Student: The target is large ribosomal subunit protein uL23, from unclassified Gammaproteobacteria, and the binder is an 87-residue minibinder.

Target sequence: MKKEKLLKILLAPHLSEKTAAISGQYVFQVAKSANKLDIKAAVEELFKVTVKAVNVINIKGANAIKMGRKTGRYASWKKAYVVLNAGQEIQLS

Starting binder: SEEMRKRYIRMMAAFQLRVFDSLLDEPASELRLVLRQFADNIGPVSPEVGRDVRRFIASLPPDATPREMYERFRAFAREQLERLARQ

In silico complex, binder last:
């Protein structure tokens, strides 16, 4: 897979209070078309690490509501949980 | 929370710098596409930063090399993070 294609798979890091507590696990927003092998390859190439596991879930979009009115829409997206082999780390802060 | 939002912006900037570093041997058009995607991704977190990223993209010389784009983005990101720290 070409490097430019791999890097379009990882769209953004994702941080929430729930995901921040898990050591050795990193969370990314990924392309909706990406499969686990694509995500593994992209993370390994971008960060020069070895990936132990990848788990994905689809996050449904939702309508944004303010004062009982629809003000917009949250887009759907794919979330990837990436677990590295022991002793490996990605520094993103 | 405001602290979490600031932390996320910092994390997104660091992520984007890592992506740019890995693209220095690719055509400049690919880096511009990645920058546009970055503006789209950060807009929901901070519309202000999103607008500033779009202004940054518009300010790049049409003939900027990938290395020049990276250096300019690094300076831009540093300024944004310093501004955020003062808020």

What is the site like?

Tutor: It spans helices, strands and loops, with hydrophobic side chains flanked by charged ones. Every structure and effect here comes from computational prediction, not measurement. Each variant is compared with its parent, the best design so far.

Student: Binder M11 rests against target P13, H14, L15 and L92. What does M11H do to binding?

Tutor: It weakens predicted binding, and no reliable pose emerges. Histidine may be too polar and rigid for this mostly hydrophobic patch.

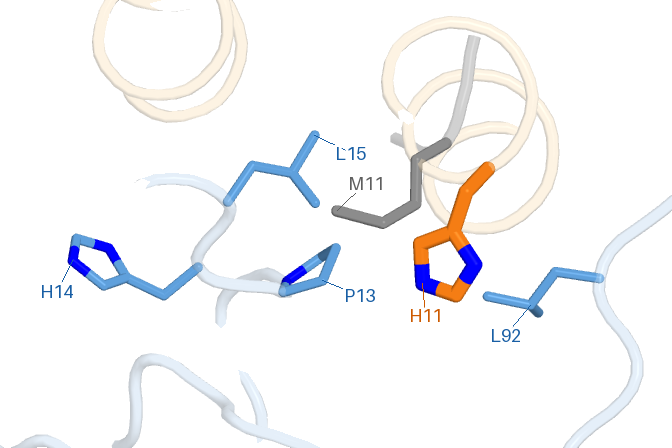
M11H, with the old side chain gray, the new one orange, and target P13, H14, L15 and L92 blue. Dashes in these pictures mark polar contacts in a single prediction; the text counts only contacts that most of the models share.

Student: Binder S22 only grazes target K3, L7 and L46. Does S22T leave binding intact?

Tutor: Yes, predicted binding is essentially untouched. Threonine meets target L46, as does binder F15, but apparently adds too little. The parent stays.

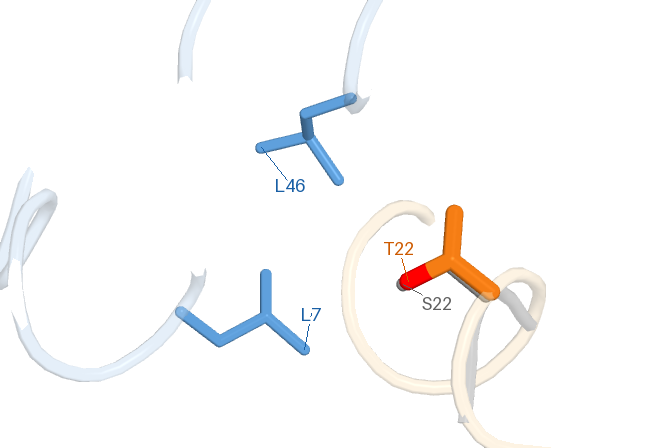
S22T beside target L7 and L46.

Student: Binder M4 touches target L15 and E17, while F15 sits among target L10, L11, A12, P13, F28 and F47. Does M4N with F15M reduce affinity?

Tutor: Yes, it reduces predicted affinity, leaving the pose uncertain. Either replacement could cost hydrophobic contact.

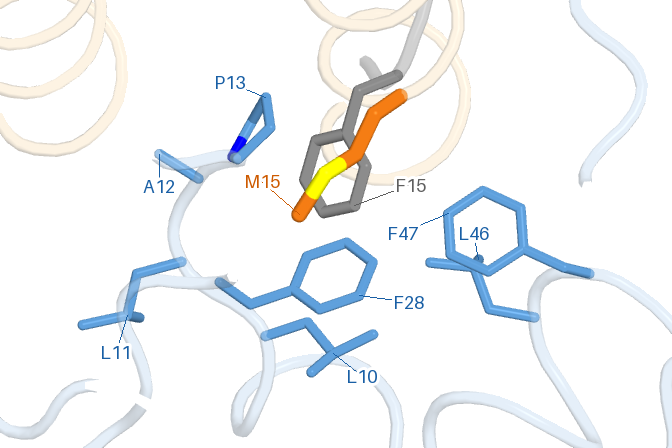
F15M with target L10 to P13, F28, L46 and F47.

Student: Binder F15 occupies that pocket, and E26 lies near the like-charged target E4. Is F15W with E26N better, worse or a tie?

Tutor: Worse, as modelled, with no dependable pose. The bulkier ring may cost more than removing the repulsion gains.

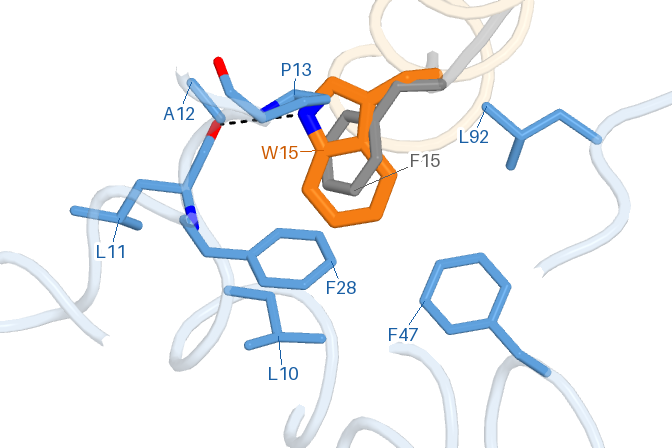
F15W with target L10 to P13, F28, F47 and L92.

Student: Back to binder S22 and its glancing contacts. True or false: S22Y binds less tightly than the parent.

Tutor: False; it is predicted to bind far more tightly, and becomes the parent. Y22 lies against target K3, L6, E45 and L46, with a hydrogen bond to E45 and a backbone one to K3. Binder R18 also gains a hydrogen bond to the target's L46 backbone. The ring probably fills space that serine and threonine cannot.

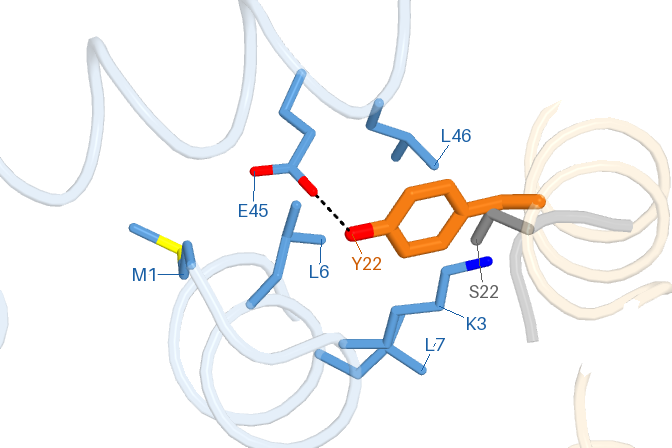
S22Y among target K3, L6, L7, E45 and L46.

Student: Binder R7 touches target L15, M12 brushes target P13, and R18 contacts target L46 and F47. Do R7Y, M12V and R18Y together enhance binding?

Tutor: No, they greatly reduce predicted binding. The binder shifts, Y7 leaves target L15, and Y18 hydrogen-bonds to the backbone of target Q91 instead of L46. The arginines may help position the helix, though neither is changed alone.

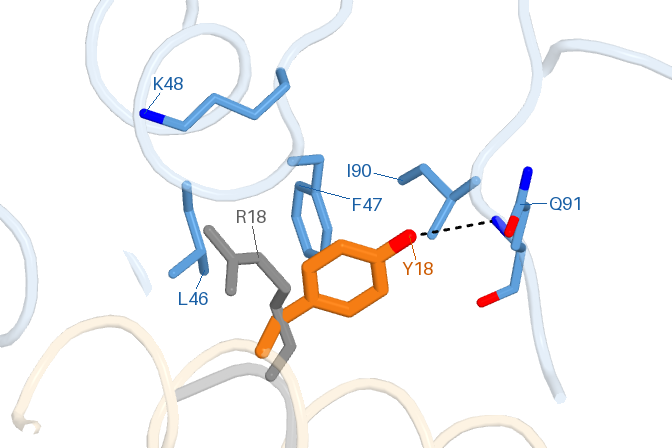
R18Y with target L46, F47, I90 and Q91.

Student: Binder Y22 hydrogen-bonds to target E45, and D25 forms a salt bridge with target K3. What does Y22F with D25I do?

Tutor: It sharply weakens predicted binding. F22 keeps the ring's packing and I25 touches target K3, but both of those polar links vanish. One or both probably matter.

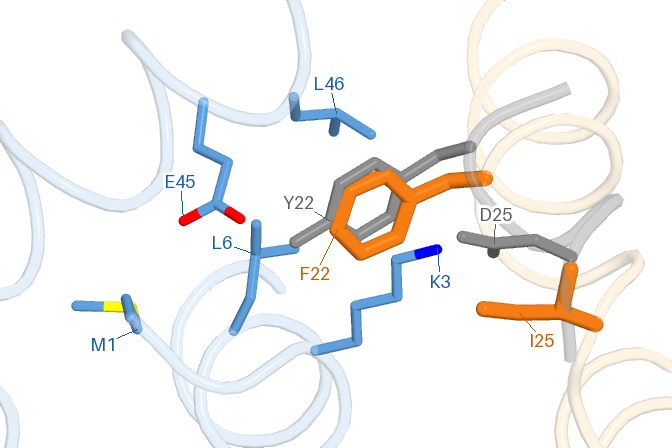
Y22F and D25I with target K3, L6, E45 and L46.

Student: Binder Y8 hydrogen-bonds to the target's P13 backbone and touches its L15, F15 fills the pocket, and Y22 reaches target E45. Do Y8L, F15V and Y22I leave binding intact?

Tutor: No, they severely impair modelled binding, and the binder cannot be placed reliably. Losing three rings likely strips away too much packing.

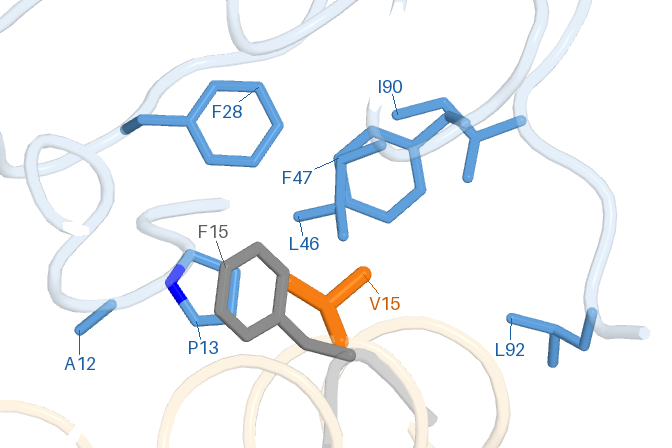
F15V with target A12, P13, F28, L46 and F47.

Student: With binder F15 in the pocket and D25 paired to target K3, does F15V plus D25K reduce affinity?

Tutor: Yes, predicted affinity falls steeply, without a trustworthy pose. Valine probably underfills the pocket, and lysine may repel target K3.

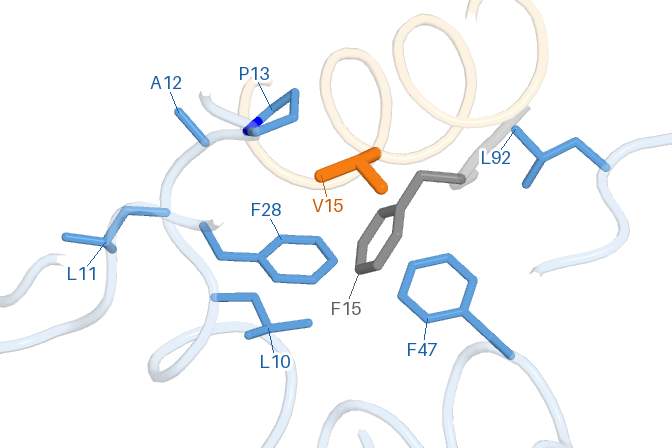
F15V amid target L10 to P13, F28, F47 and L92.

Student: F15W with Y22L changes the binder's pocket residue and its link to target E45. Better, worse or tie?

Tutor: Far worse in the prediction, with the pose unresolved. Leucine cannot supply tyrosine's hydroxyl, which may compound any cost of tryptophan.

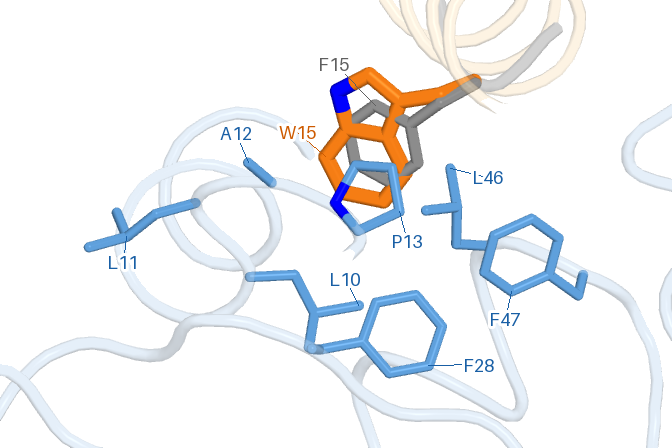
F15W amid target L10 to P13, F28, L46 and F47.

Student: Binder Y8 contacts target P13 and L15, and L23 touches target K3 and L7. True or false: Y8W with L23V binds less tightly.

Tutor: True, according to the prediction. W8 still touches target L15 but loses the hydrogen bond to P13, while V23 reaches only target L7. Either loss could be responsible.

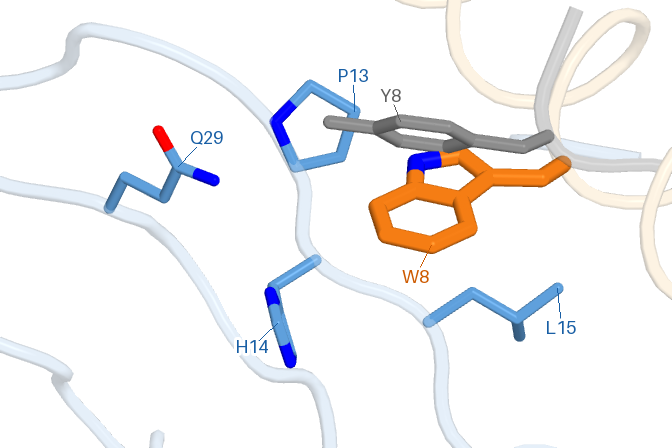
Y8W near target P13, H14, L15 and Q29.

Student: Binder Y8 and M11 cover the target's P13 to L15 stretch, and R18 holds the target's L46 backbone. Do Y8R, M11A and R18K enhance binding?

Tutor: No, computed binding drops greatly. R8 hydrogen-bonds to the target's L15 backbone, but A11 hardly reaches the surface and K18 lacks arginine's hydrogen bond. Those losses plausibly dominate.

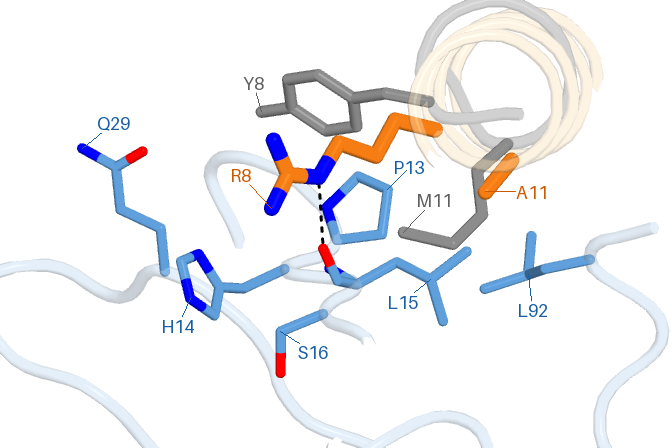
M11A and Y8R with target P13 to S16, Q29 and L92.

Student: Binder Y8 bonds to target P13. On the binder's second helix, V34 skims target L7 and N41 has no lasting contact. What do Y8Q, V34A and N41I do?

Tutor: They strengthen predicted binding, and all three pass into the new parent. Q8 hydrogen-bonds to the backbones of target P13 and L15, I41 meets target L11, and A34 has no steady contact. Glutamine's amide, both donor and acceptor, suits exposed backbone, but the added hydrophobic contact could equally explain the gain.

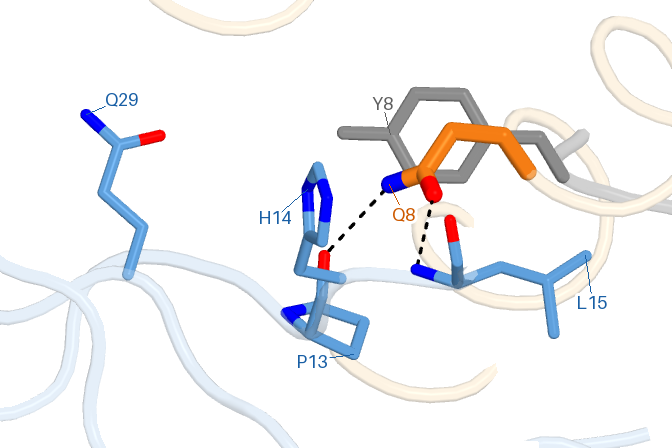
Y8Q near target P13, H14, L15 and Q29.

Student: Binder F15 remains in the pocket, and E26 leans on target K3. Does F15V with E26D leave binding intact?

Tutor: No, it badly impairs predicted binding and yields no credible pose. Every variant with V15 fares this way, which suggests valine is too small.

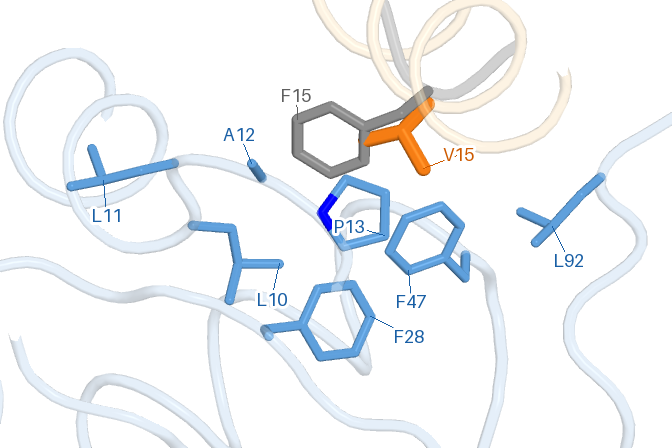
F15V beside target L10 to P13, F28, F47 and L92.

Student: Binder F15 holds the pocket, while Y22 and L23 both touch target K3. Do F15M, Y22W and L23E reduce affinity?

Tutor: Yes, expected affinity is much lower, and the placement is uncertain. Altering both rings while putting a charge near target L7 may disrupt the packing.

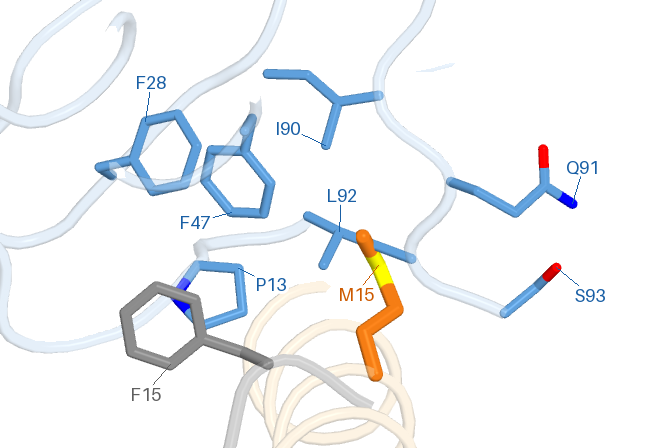
F15M laid onto the parent's pose, with target P13, F28, F47 and L92.

Student: Binder A13 makes no steady contact with the target. Is A13I better, worse or a tie?

Tutor: A predicted tie, so the parent stays. Isoleucine makes no steady contact either, which probably explains the tolerance.

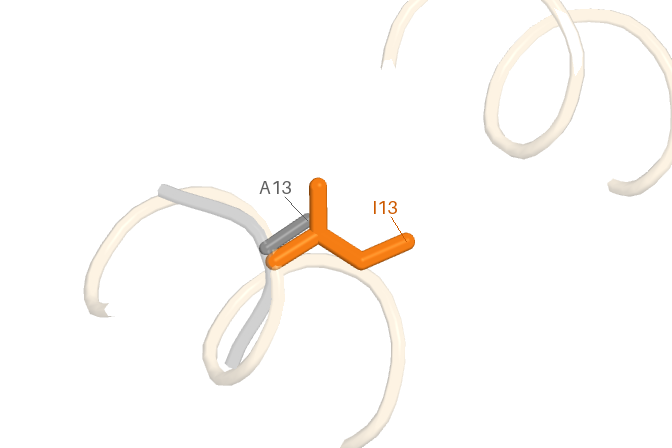
A13I, with no target residue close enough to draw.

Student: Binder F20 has no stable target contact, and E30 sits near the like-charged target E4. True or false: F20M with E30L binds less tightly.

Tutor: False; it is predicted to bind more tightly, and both replacements carry forward. L30 settles against target E4 and L7. Binder L33 and A34 now touch that L7 too, as V19 and L23 release it. M20 stays off the target, so trading repulsion for packing is the likelier cause, though it is not isolated.

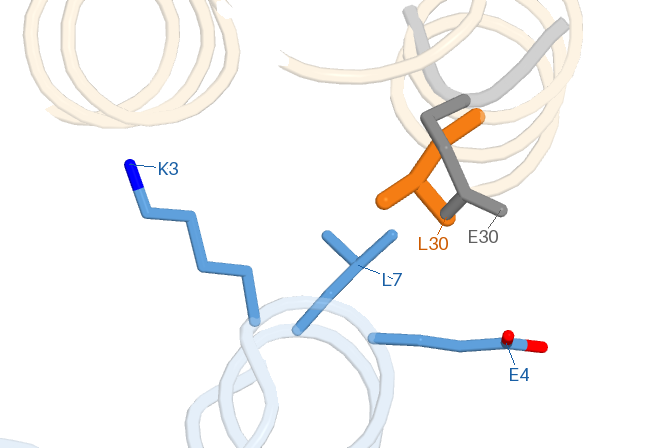
E30L beside target K3, E4 and L7.

Student: Binder F15 fills the pocket, Y22 spans target K3 and E45, and L23 touches target K3. Do F15W, Y22G and L23E enhance binding?

Tutor: No, modelled binding is far weaker, with no convincing pose. Glycine removes the whole tyrosine side chain and may also loosen the helix.

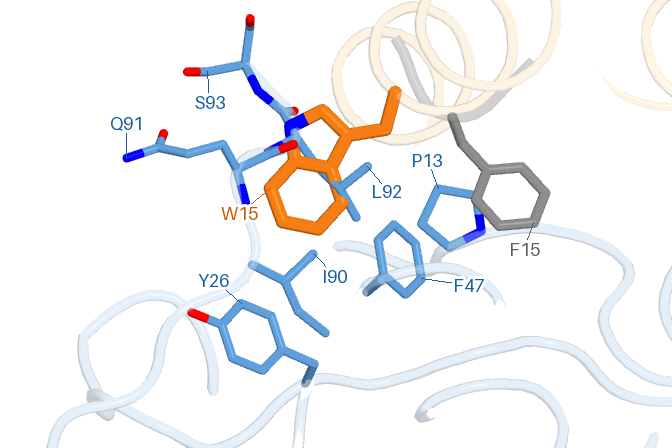
F15W laid onto the parent's pose, with target P13, Y26, F47 and L92.

Student: In this parent, binder F15 also reaches target L46 and L92, and E26 touches target K3. What does F15W with E26N do here?

Tutor: It weakens predicted binding. W15 keeps the same neighbours, so tryptophan can be accommodated, but N26 scarcely reaches target K3 and binder V19 loses target L46. The contacts do not settle which replacement is responsible.

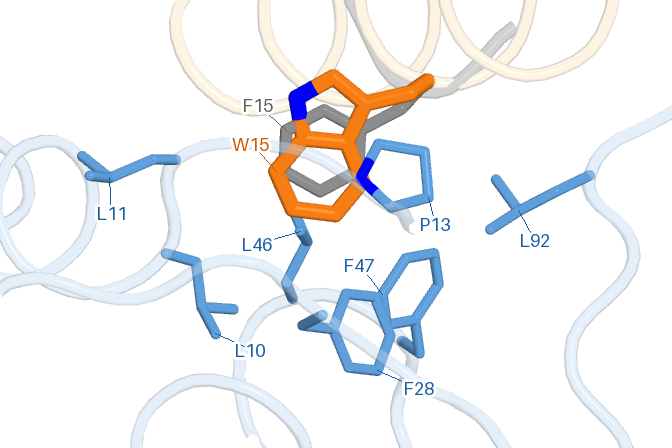
F15W with target L10, L11, P13, F28, L46, F47 and L92.

Student: Which design is best overall?

Tutor: The one carrying Y8Q, F20M, S22Y, E30L, V34A and N41I. Its modelled interface is confident, and its predicted binding is far better than the starting binder's.

Final binder: SEEMRKRQIRMMAAFQLRVMDYLLDEPASLLRLALRQFADIIGPVSPEVGRDVRRFIASLPPDATPREMYERFRAFAREQLERLARQ

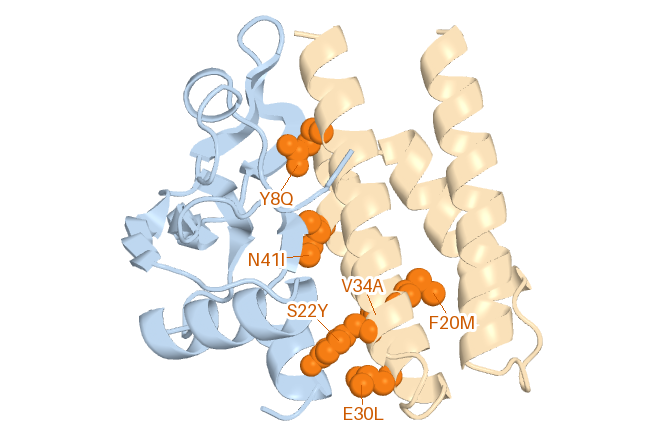
The final complex, with the target pale blue, the binder pale orange and side chains that differ from the start as orange spheres.

Student: So what does this target want from a binder?

Tutor: The predictions favor a helix that combines hydrophobic packing with well-placed polar links. The clearest single-replacement evidence supports tyrosine at binder position 22, reaching target K3, L6, E45 and L46, and methionine over histidine at 11. Phenylalanine at 15 appears to suit the pocket around target P13, F28 and F47, though it is never replaced alone.

Grouped replacements point to glutamine at binder position 8 and arginine at 18 for bonding to the target's backbone, aspartate at 25 opposite target K3, and hydrophobic side chains at 30 and 41 against target L7 and L11. The predictions disfavor shrinking binder residues 11 or 15, enlarging 15, giving up the tyrosine at 22, and placing like charges beside target K3 or E4.